# A helical minibinder against the transcriptional regulator CtsR

Target, CtsR from Bacillota: MKLSNIIEDFINEMLKESVGGEIELQRNALADKFSCVPSQINYVISTRFSPEKGYLVESRRGGGGYIRITRVASGDRSMRLMHVINSIGVQIAYGDACAIIKNCYDYDLIDQDMAKIMVSAITDKALPVKQPARDKIRACILKNMLVAVA

Starting binder, 88 residues: GLRRRLERLIRRLERAEELARGEDPDLARKAGVFRRYREEQLRRLERAERGGSEEQRRRAERMARDAIDNLEEFIRSQPDFRALMARV

Backbone model:
């Protein structure tokens, strides 16, 4: 299949086998293993192992290029939703909010009806105020909706 | 410090959860979820302080700060939760 999916599956298997849900990866070793450039590894990490998906990622610049991935939300659905909420800042653009809602749906944290309602509630049209207030209100509403279903 | 702030918030959430249990079960459940998440962050912070790497400590501190800030925001923005937390 796609290389990104293969890399993601490998990292997921490492996490399943890890003690405590934490692994450390050498960026160059992964790139060599999958015959790809280090930027492809960075892409997979940033898109597939984000805070919204229950992960905390730390990487060192320059110092051997290691990446540490921790599965933070190993608890029940409510705890995973609280981790998502905790990752939302004080402002959020519509596109980023939709991505969070979609990820919550993809990981079975909310159902399709909840996702549709949440997206509809936070559109620019639903928030007829000027920036930066619009993005601040959007973040507040999104967090409140996620708390309500947590 | 950060650990003491988190500990105080957890104690307030414990009292809020108990207070709400007989009056508003849904609000009590939410207080419990808030408490459990902050307790997990406190445990991560304690582990990092006791023997964690510098990176583990920074990570635990960031998450604890975010958890405190988000709770304070919820207190300001949710009228029923704000009223509950004012009583504890």
């Amino acid at each position: 299949m796609k290389l990104s999916n293969i890399i993601e599956d490998f990292i997921n298997e490492m996490l399943k086998e890890s003690v405590g849900g934490e692994i450390e990866l050498q960026r160059n070793a992964l790139a060599d293993k999958f015959s790809c450039v280090p930027s492809q590894i960075n892409y997979v990490i940033s898109t597939r192992f984000s805070p919204e998906k229950g992960y905390l990622v730390e990487s060192r610049r320059g110092g051997g290029g290691y990446i540490r991935i921790t599965r933070v939300a190993s608890g029940d659905r409510s705890m995973r939703l609280m981790h998502v909420i905790n990752s939302i800042g004080v402002q959020i653009a519509y596109g980023d909010a939709c991505a969070i809602i979609k990820n919550c749906y993809d990981y079975d944290l909310i159902d399709q009806d909840m996702a549709k309602i949440m997206v509809s509630a936070i559109t620019d049209k639903a928030l007829p105020v000027k920036q930066p207030a619009r993005d601040k209100i959007r973040a507040c509403i999104l967090k409140n909706m996620l708390v309500a279903v947590a | 410090g950060l650990r003491r702030r988190l500990e105080r918030l957890i104690r307030r959430l414990e009292r809020a959860e108990e207070l709400a249990r007989g009056e508003d079960p849904d609000l009590a459940r939410k207080a419990g979820v808030f408490r459990r998440y902050r307790e997990e962050q406190l445990r991560r912070l304690e582990r990092a302080e006791r023997g964690g790497s510098e990176e583990q400590r920074r990570r635990a501190e960031r998450m604890a700060r975010d958890a405190i800030d988000n709770l304070e925001e919820f207190i300001r923005s949710q009228p029923d939760f704000r009223a509950l937390m004012a009583r504890v």

## The site

The site is mostly helical, formed by target residues Ser78 to Asn86 and Cys140 to Ala148, with neighbouring loops. Binder helix 2 lies across target Met79, Met82 and Val147, while helix 3 meets target Asn86 and Lys143.

Nothing here is measured: both the structures and the outcomes are computed. Each design edits the baseline, the best binder so far, and is compared with it.

## The charged rim and the helical face

The first design combines R29L, R59W and E73D. Binder Arg29 hydrogen-bonds to the target's Ala150 backbone, while Arg59 and Glu73 form salt bridges with target Glu22 and Lys143. Predicted affinity falls. None of the replacements holds a steady contact, and binder Asn70 and Phe74 also let go of target Lys143. The lost polar links probably contribute, though their shares cannot be separated.

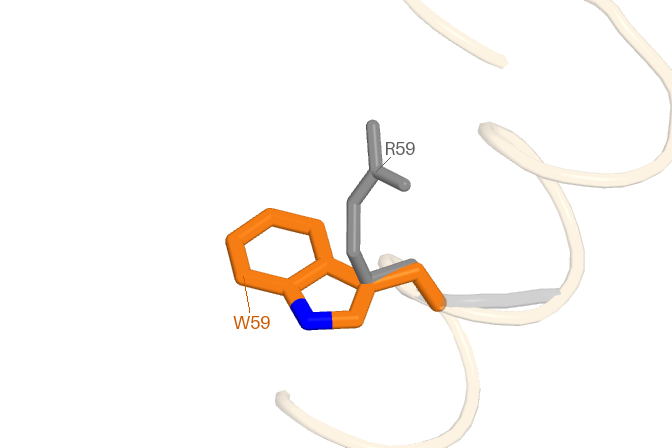
R59W, with the old binder overlaid on the new pose and no target residue close enough to draw; close-ups show old side chains gray, new ones orange and target residues blue. The close-ups each come from a single predicted structure, whose polar contacts are dashed; the text goes by what most predictions agree on, which may be fewer bonds.

Next come R36L, Y37A and F74W. Binder Arg36 pairs with target Asp76 and rests on Met79. Tyr37 covers target Met79, Met82, His83 and Asn86, hydrogen-bonding to the last two, and Phe74 lies against target Ile85, Lys143 and Val147. This design ranks far worse. It cannot be placed reliably on the target, plausibly because so much of the contact surface changes at once.

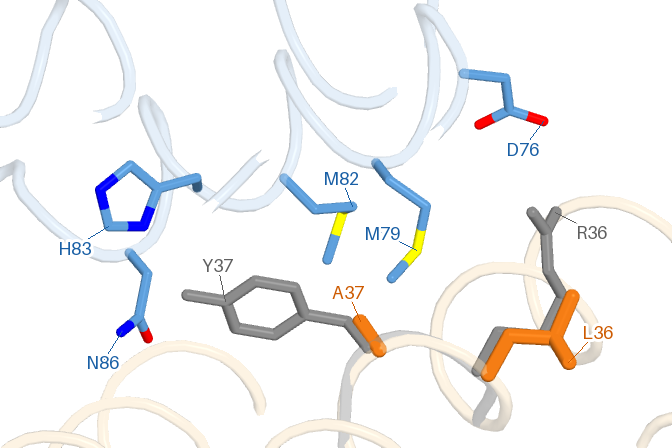
Y37A and R36L overlaid on the earlier pose, beside target Asp76, Met79, Met82, His83 and Asn86.

E40S, R59K and E73K alter a glutamate that grazes target Met79 and the residues paired with target Glu22 and Lys143. The result is expected to be a much weaker binder, and no dependable pose emerges. Putting lysine opposite target Lys143 could turn attraction into repulsion, but that edit is not tested alone.

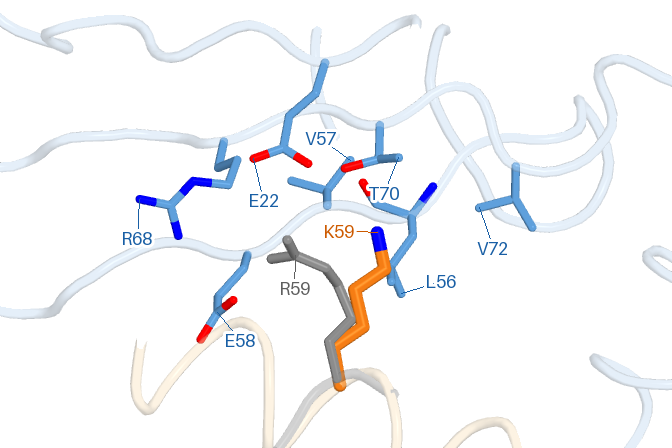
R59K overlaid on the earlier pose, near target Glu22, Glu58 and Arg68.

## Around target Asn86 and Met79

D66N changes an aspartate that only brushes target Asn86. Predicted affinity rises, and this design becomes the baseline. Binder Asn66 hydrogen-bonds to the backbone of target Asn86, and binder Met63 settles against the same residue. An amide can donate a hydrogen bond where a carboxylate cannot, which probably explains the gain. It comes even though binder Glu73 and Phe74 lose their contacts with target Lys143.

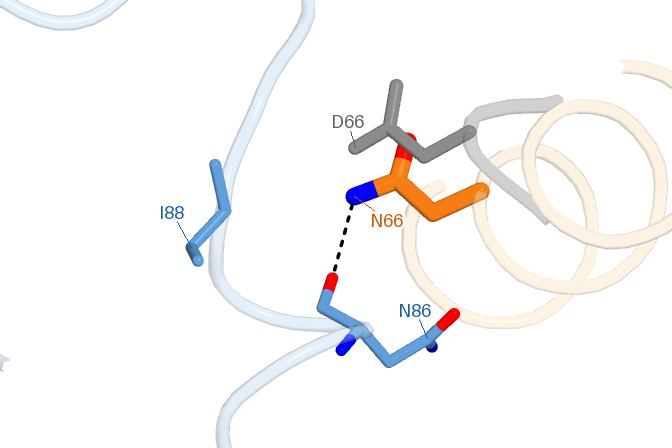
D66N beside target Asn86 and Ile88.

Y37L replaces the tyrosine that spans target Met79, Met82, His83 and Asn86 and, in this baseline, hydrogen-bonds to His83. On its own, the edit makes predicted affinity fall sharply. The binder has no reliable placement, suggesting that hydrophobicity is not enough here: leucine lacks both the ring's reach and its hydroxyl.

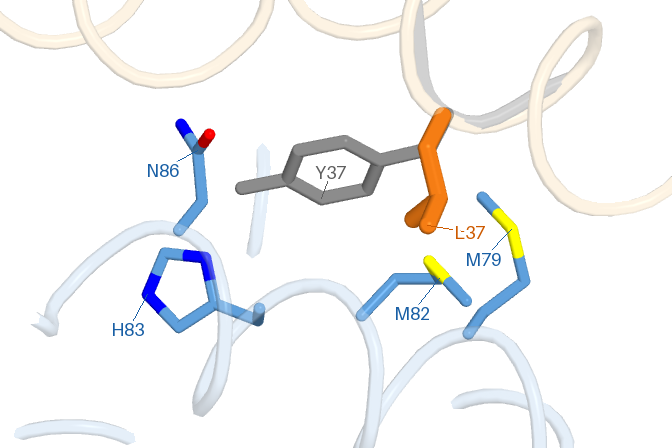
Y37L overlaid on the earlier pose, with target Met79, Met82, His83 and Asn86.

R29W, R59E and N70I arrive together. Binder Arg29 hydrogen-bonds to target Ser78 and the Ala150 backbone, Arg59 pairs with target Glu22 while lying against the like-charged Arg68, and Asn70 bonds to target Lys143. The design underperforms in silico. Trp29 keeps only the serine bond, Glu59 has no lasting partner, and Ile70 rests on target Ile85 and Asn86. Binder Lys30 picks up the bond to target Ala150, but Tyr37 loses its bond to target His83. The new packing apparently does not repay the polar losses.

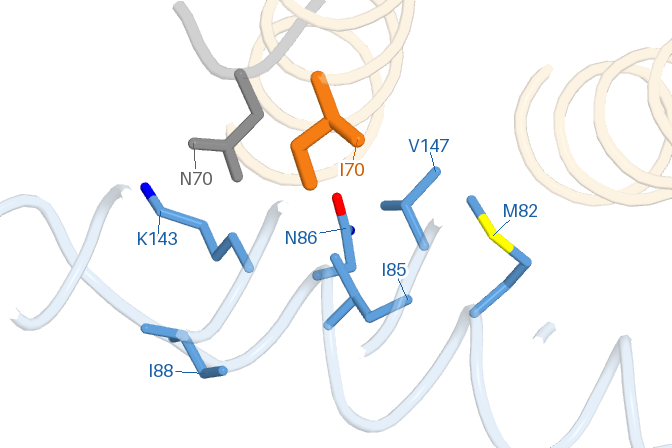
N70I among target Ile85, Asn86 and Lys143.

R36W changes the arginine that pairs with target Asp76 and leans on Met79. Predicted affinity decreases steeply. Tryptophan still reaches the methionine, but the salt bridge is gone and binder Val33 slips off target Met82. The position seems to need its charge, although the ring's bulk may also matter.

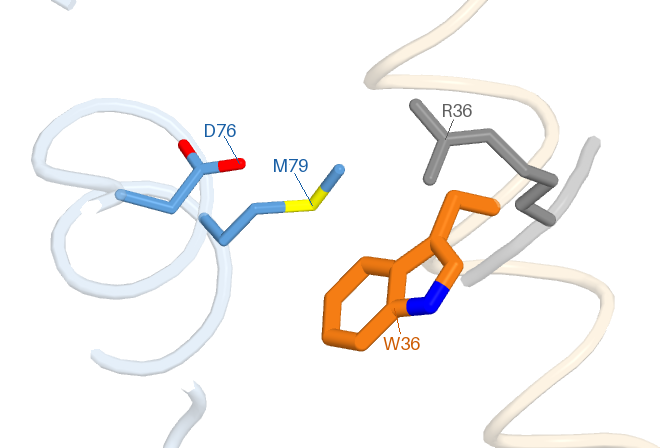
R36W with target Asp76 and Met79.

R36Y, M63H and N70F change that same arginine, the methionine against target Asn86 and the asparagine bonded to target Lys143. This design ranks far worse and yields no trustworthy pose. Removing the arginine's charge may be part of the reason, as with R36W, but the other edits could contribute.

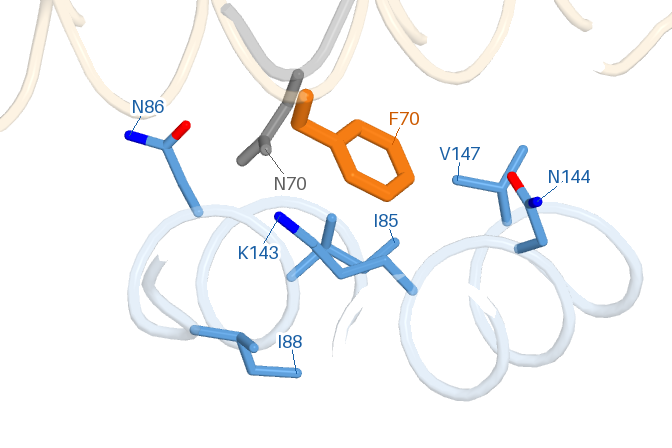
N70F overlaid on the earlier pose, near target Ile85, Asn86 and Lys143.

## The Val147 patch and the outer edge

K30I and F74Y flank target Val147, which binder Lys30 grazes and Phe74 packs against. The pair outperforms the baseline in silico, and both edits are carried forward. The pose shifts: Ile30 makes only light contact, while Tyr74 covers target Asn144 as well as Val147. Binder Arg29 gains a bond to the target's Ala148 backbone and Val33 reaches target Met79 and Ala150, though binder Met63 stops packing on target Asn86. The gain may lie in this reseating, which cannot be assigned to either edit.

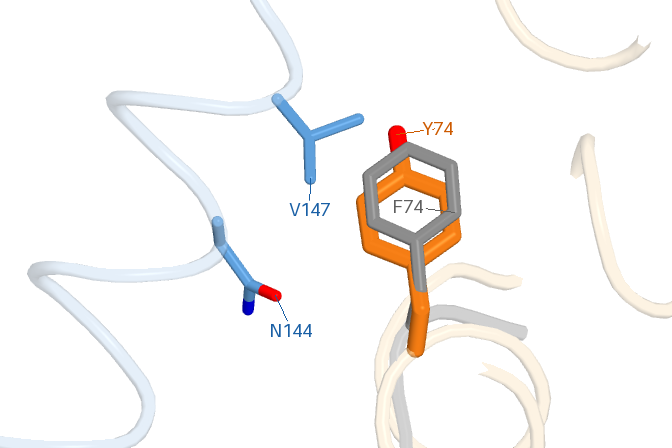
F74Y against target Asn144 and Val147.

R38M, E40L and R44E follow along helix 2. Binder Arg38 skims target Met82, Glu40 bonds to the target's Ser74 backbone, and Arg44 bonds to the target's Arg71 backbone and touches Val72. Predicted affinity increases, so all three join the baseline. Yet Met38 and Leu40 have no steady partners, Glu44 merely brushes target Gly20, and the salt bridges from binder Glu55 and Arg59 to target Arg68 and Glu58 disappear. The contacts do not explain this improvement.

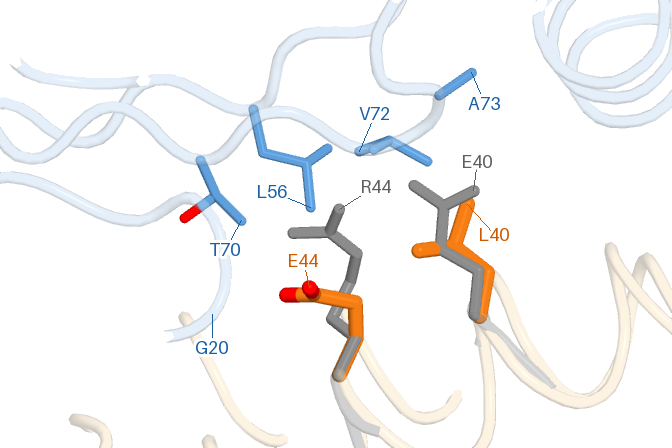
R44E and E40L, with the old binder overlaid on the new pose, near target Gly20, Val72 and Ala73.

Q56E and R59H change a glutamine with no steady contact and an arginine that now just grazes target Pro51. Predicted affinity is essentially unchanged, and the baseline stays. Glu56 skims target Ser18 and Val19, and His59 rests on target Glu22, so this edge appears to tolerate some variation.

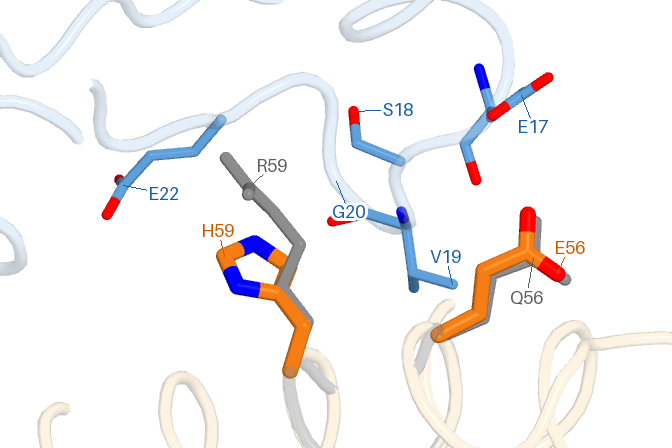
R59H and Q56E, with the old binder overlaid on the new pose, near target Ser18, Val19 and Glu22.

## Helix 3 across Asn86, Lys143 and Asn144

Q41F, N66T and Y74R replace a glutamine without a steady partner, the asparagine bonded to the target's Asn86 backbone, and the tyrosine on target Asn144 and Val147. The design is expected to be a far weaker binder. Phe41 brushes target Asn86, Thr66 touches it without the hydrogen bond, and Arg74 keeps only target Val147. Binder Asn70, Glu73 and Ser77 lose contacts with target Lys143, Cys140 and Asn144 respectively, suggesting that helix 3 loosens along its length.

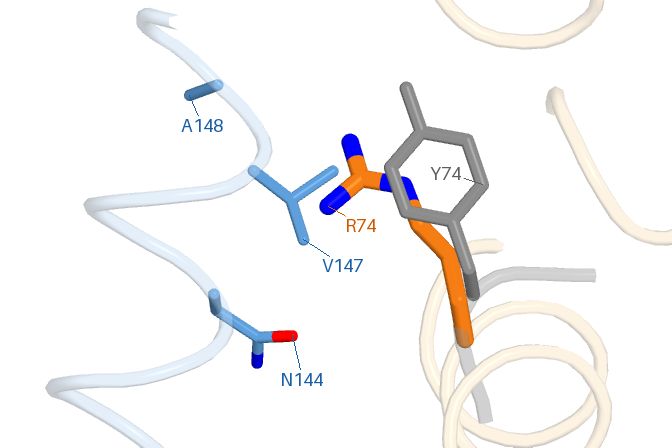
Y74R near target Asn144, Val147 and Ala148.

N70L is paired with Q78D. Binder Asn70 now hydrogen-bonds to target Asn86, Lys143 and the Ile85 backbone, whereas Gln78 lightly touches target Asn144. Predicted affinity falls. In a shifted pose, Leu70 lies against target Ile85 and Lys143, Asp78 has no steady contact, and binder Asn66 loses its backbone bond. Leucine roughly matches asparagine's size but cannot supply its hydrogen bonds, a likely part of the cost.

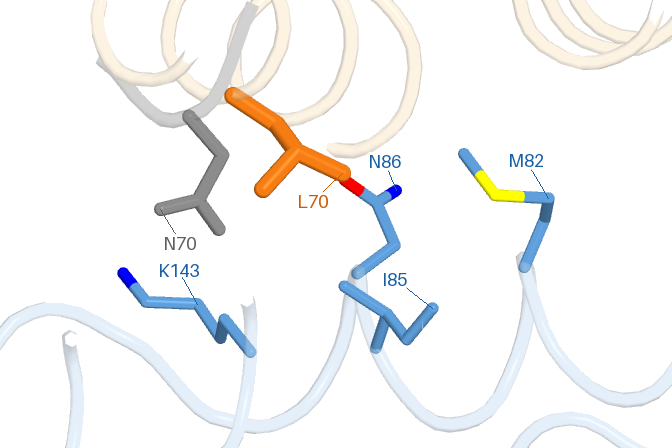
N70L among target Met82, Ile85, Asn86 and Lys143.

Q56M, R59Y and N70D change the two edge residues, which have little target contact, and that same bonded asparagine. The design underperforms badly in silico. The pose moves, Met56 and Tyr59 find no partners, and Asp70 only grazes target Asn86. Binder Ala67, Glu73 and Ser77 lose contacts too. Aspartate might seem suited to target Lys143, but it lacks the amide donor, which may be what this network needs.

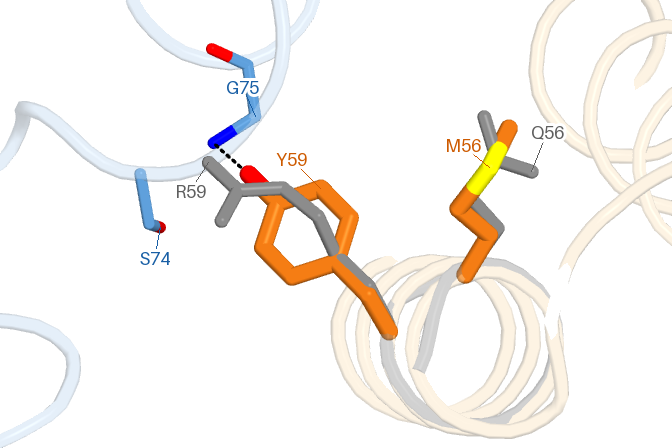
R59Y and Q56M, with the old binder overlaid on the new pose, near target Ser74 and Gly75.

## The Met82 patch

V33F, R59L and Q78T change a valine seated on target Met82 and Ala150, plus the residues grazing target Pro51 and Asn144. Predicted affinity decreases greatly. Phe33 extends to target Ser78 and Ile85, while Leu59 and Thr78 make little or no contact. The pose shifts, and binder Arg36 leaves target Met79 and bonds to Ser78. Despite its wider contact, the ring may be wedging helix 2 out of position.

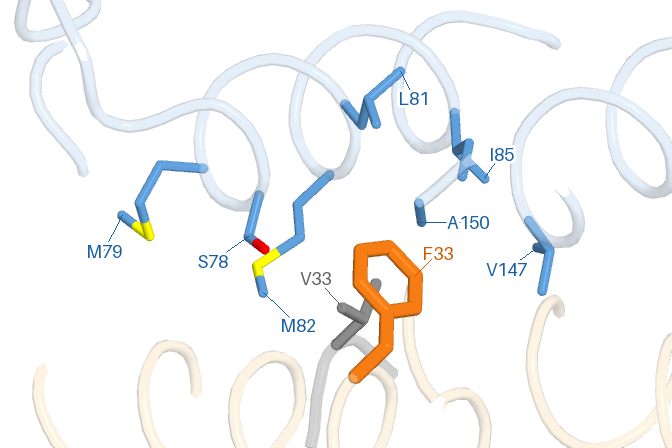
V33F among target Ser78, Met82, Ile85 and Ala150.

Y37V and Y74N replace both tyrosines, one spanning target Met79, Met82, His83 and Asn86, the other covering target Asn144 and Val147. This design ranks far worse. The binder moves, leaving Val37 on target Ile85 and Asn74 on target Gly89 and Val90. Binder Arg36 loses its salt bridge and Asn66 its backbone bond, consistent with the rings helping to hold the helices in register.

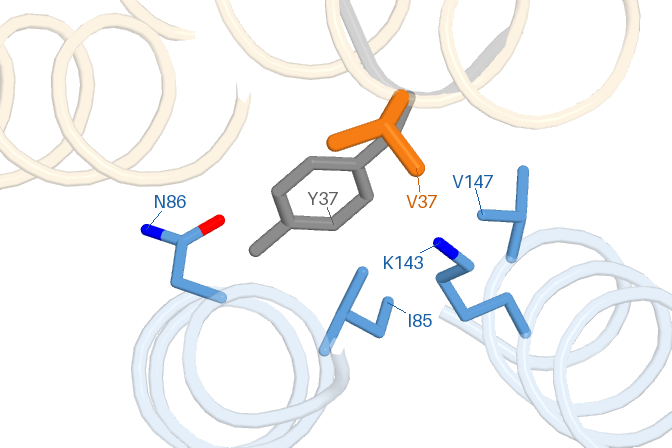
Y37V, with the old binder overlaid on the new pose, near target Ile85, Asn86, Lys143 and Val147.

F34Y and Q41L change the phenylalanine on target Met82 and Val147 and a glutamine without steady contact. The design ranks about level with the baseline, and neither edit is kept. Tyr34 covers the same residues and Leu41 brushes target Asn86, so the added hydroxyl seems tolerated without adding anything.

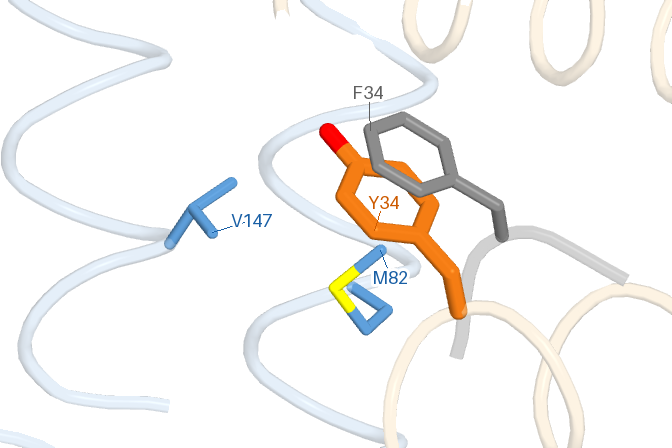
F34Y against target Met82 and Val147.

## The whole interface

The best design carries K30I, R38M, E40L, R44E, D66N and F74Y. It ranks far better than the start, and its interface is predicted with confidence.

Final binder: GLRRRLERLIRRLERAEELARGEDPDLARIAGVFRRYMELQLRELERAERGGSEEQRRRAERMARNAIDNLEEYIRSQPDFRALMARV

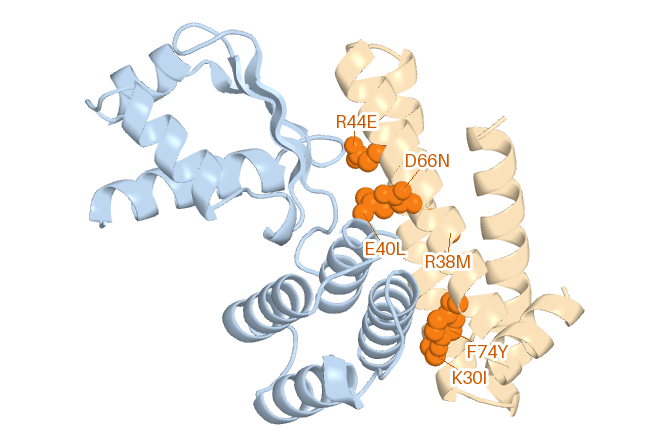
The final complex, with the target pale blue, the binder pale orange and side chains that differ from the start as orange spheres.

The predictions favor a hydrophobic centre on target Met79, Met82 and Val147, bordered by specific polar bonds. Single edits give the clearest evidence: tyrosine at binder position 37 to cover the methionines and bond to target His83 and Asn86, arginine at 36 for target Asp76, and asparagine at 66 for the target's Asn86 backbone.

Combined edits suggest, less firmly, keeping asparagine at binder position 70, a compact valine at 33 and aromatic rings at 34 and 74. Binder Arg29 and Glu73 supply further links to the target's terminal backbone and Lys143. The predictions argue against shrinking binder Tyr37, removing the charge at 36, adding bulk at 33, or trading the amide at 70 for a hydrophobic or acidic side chain.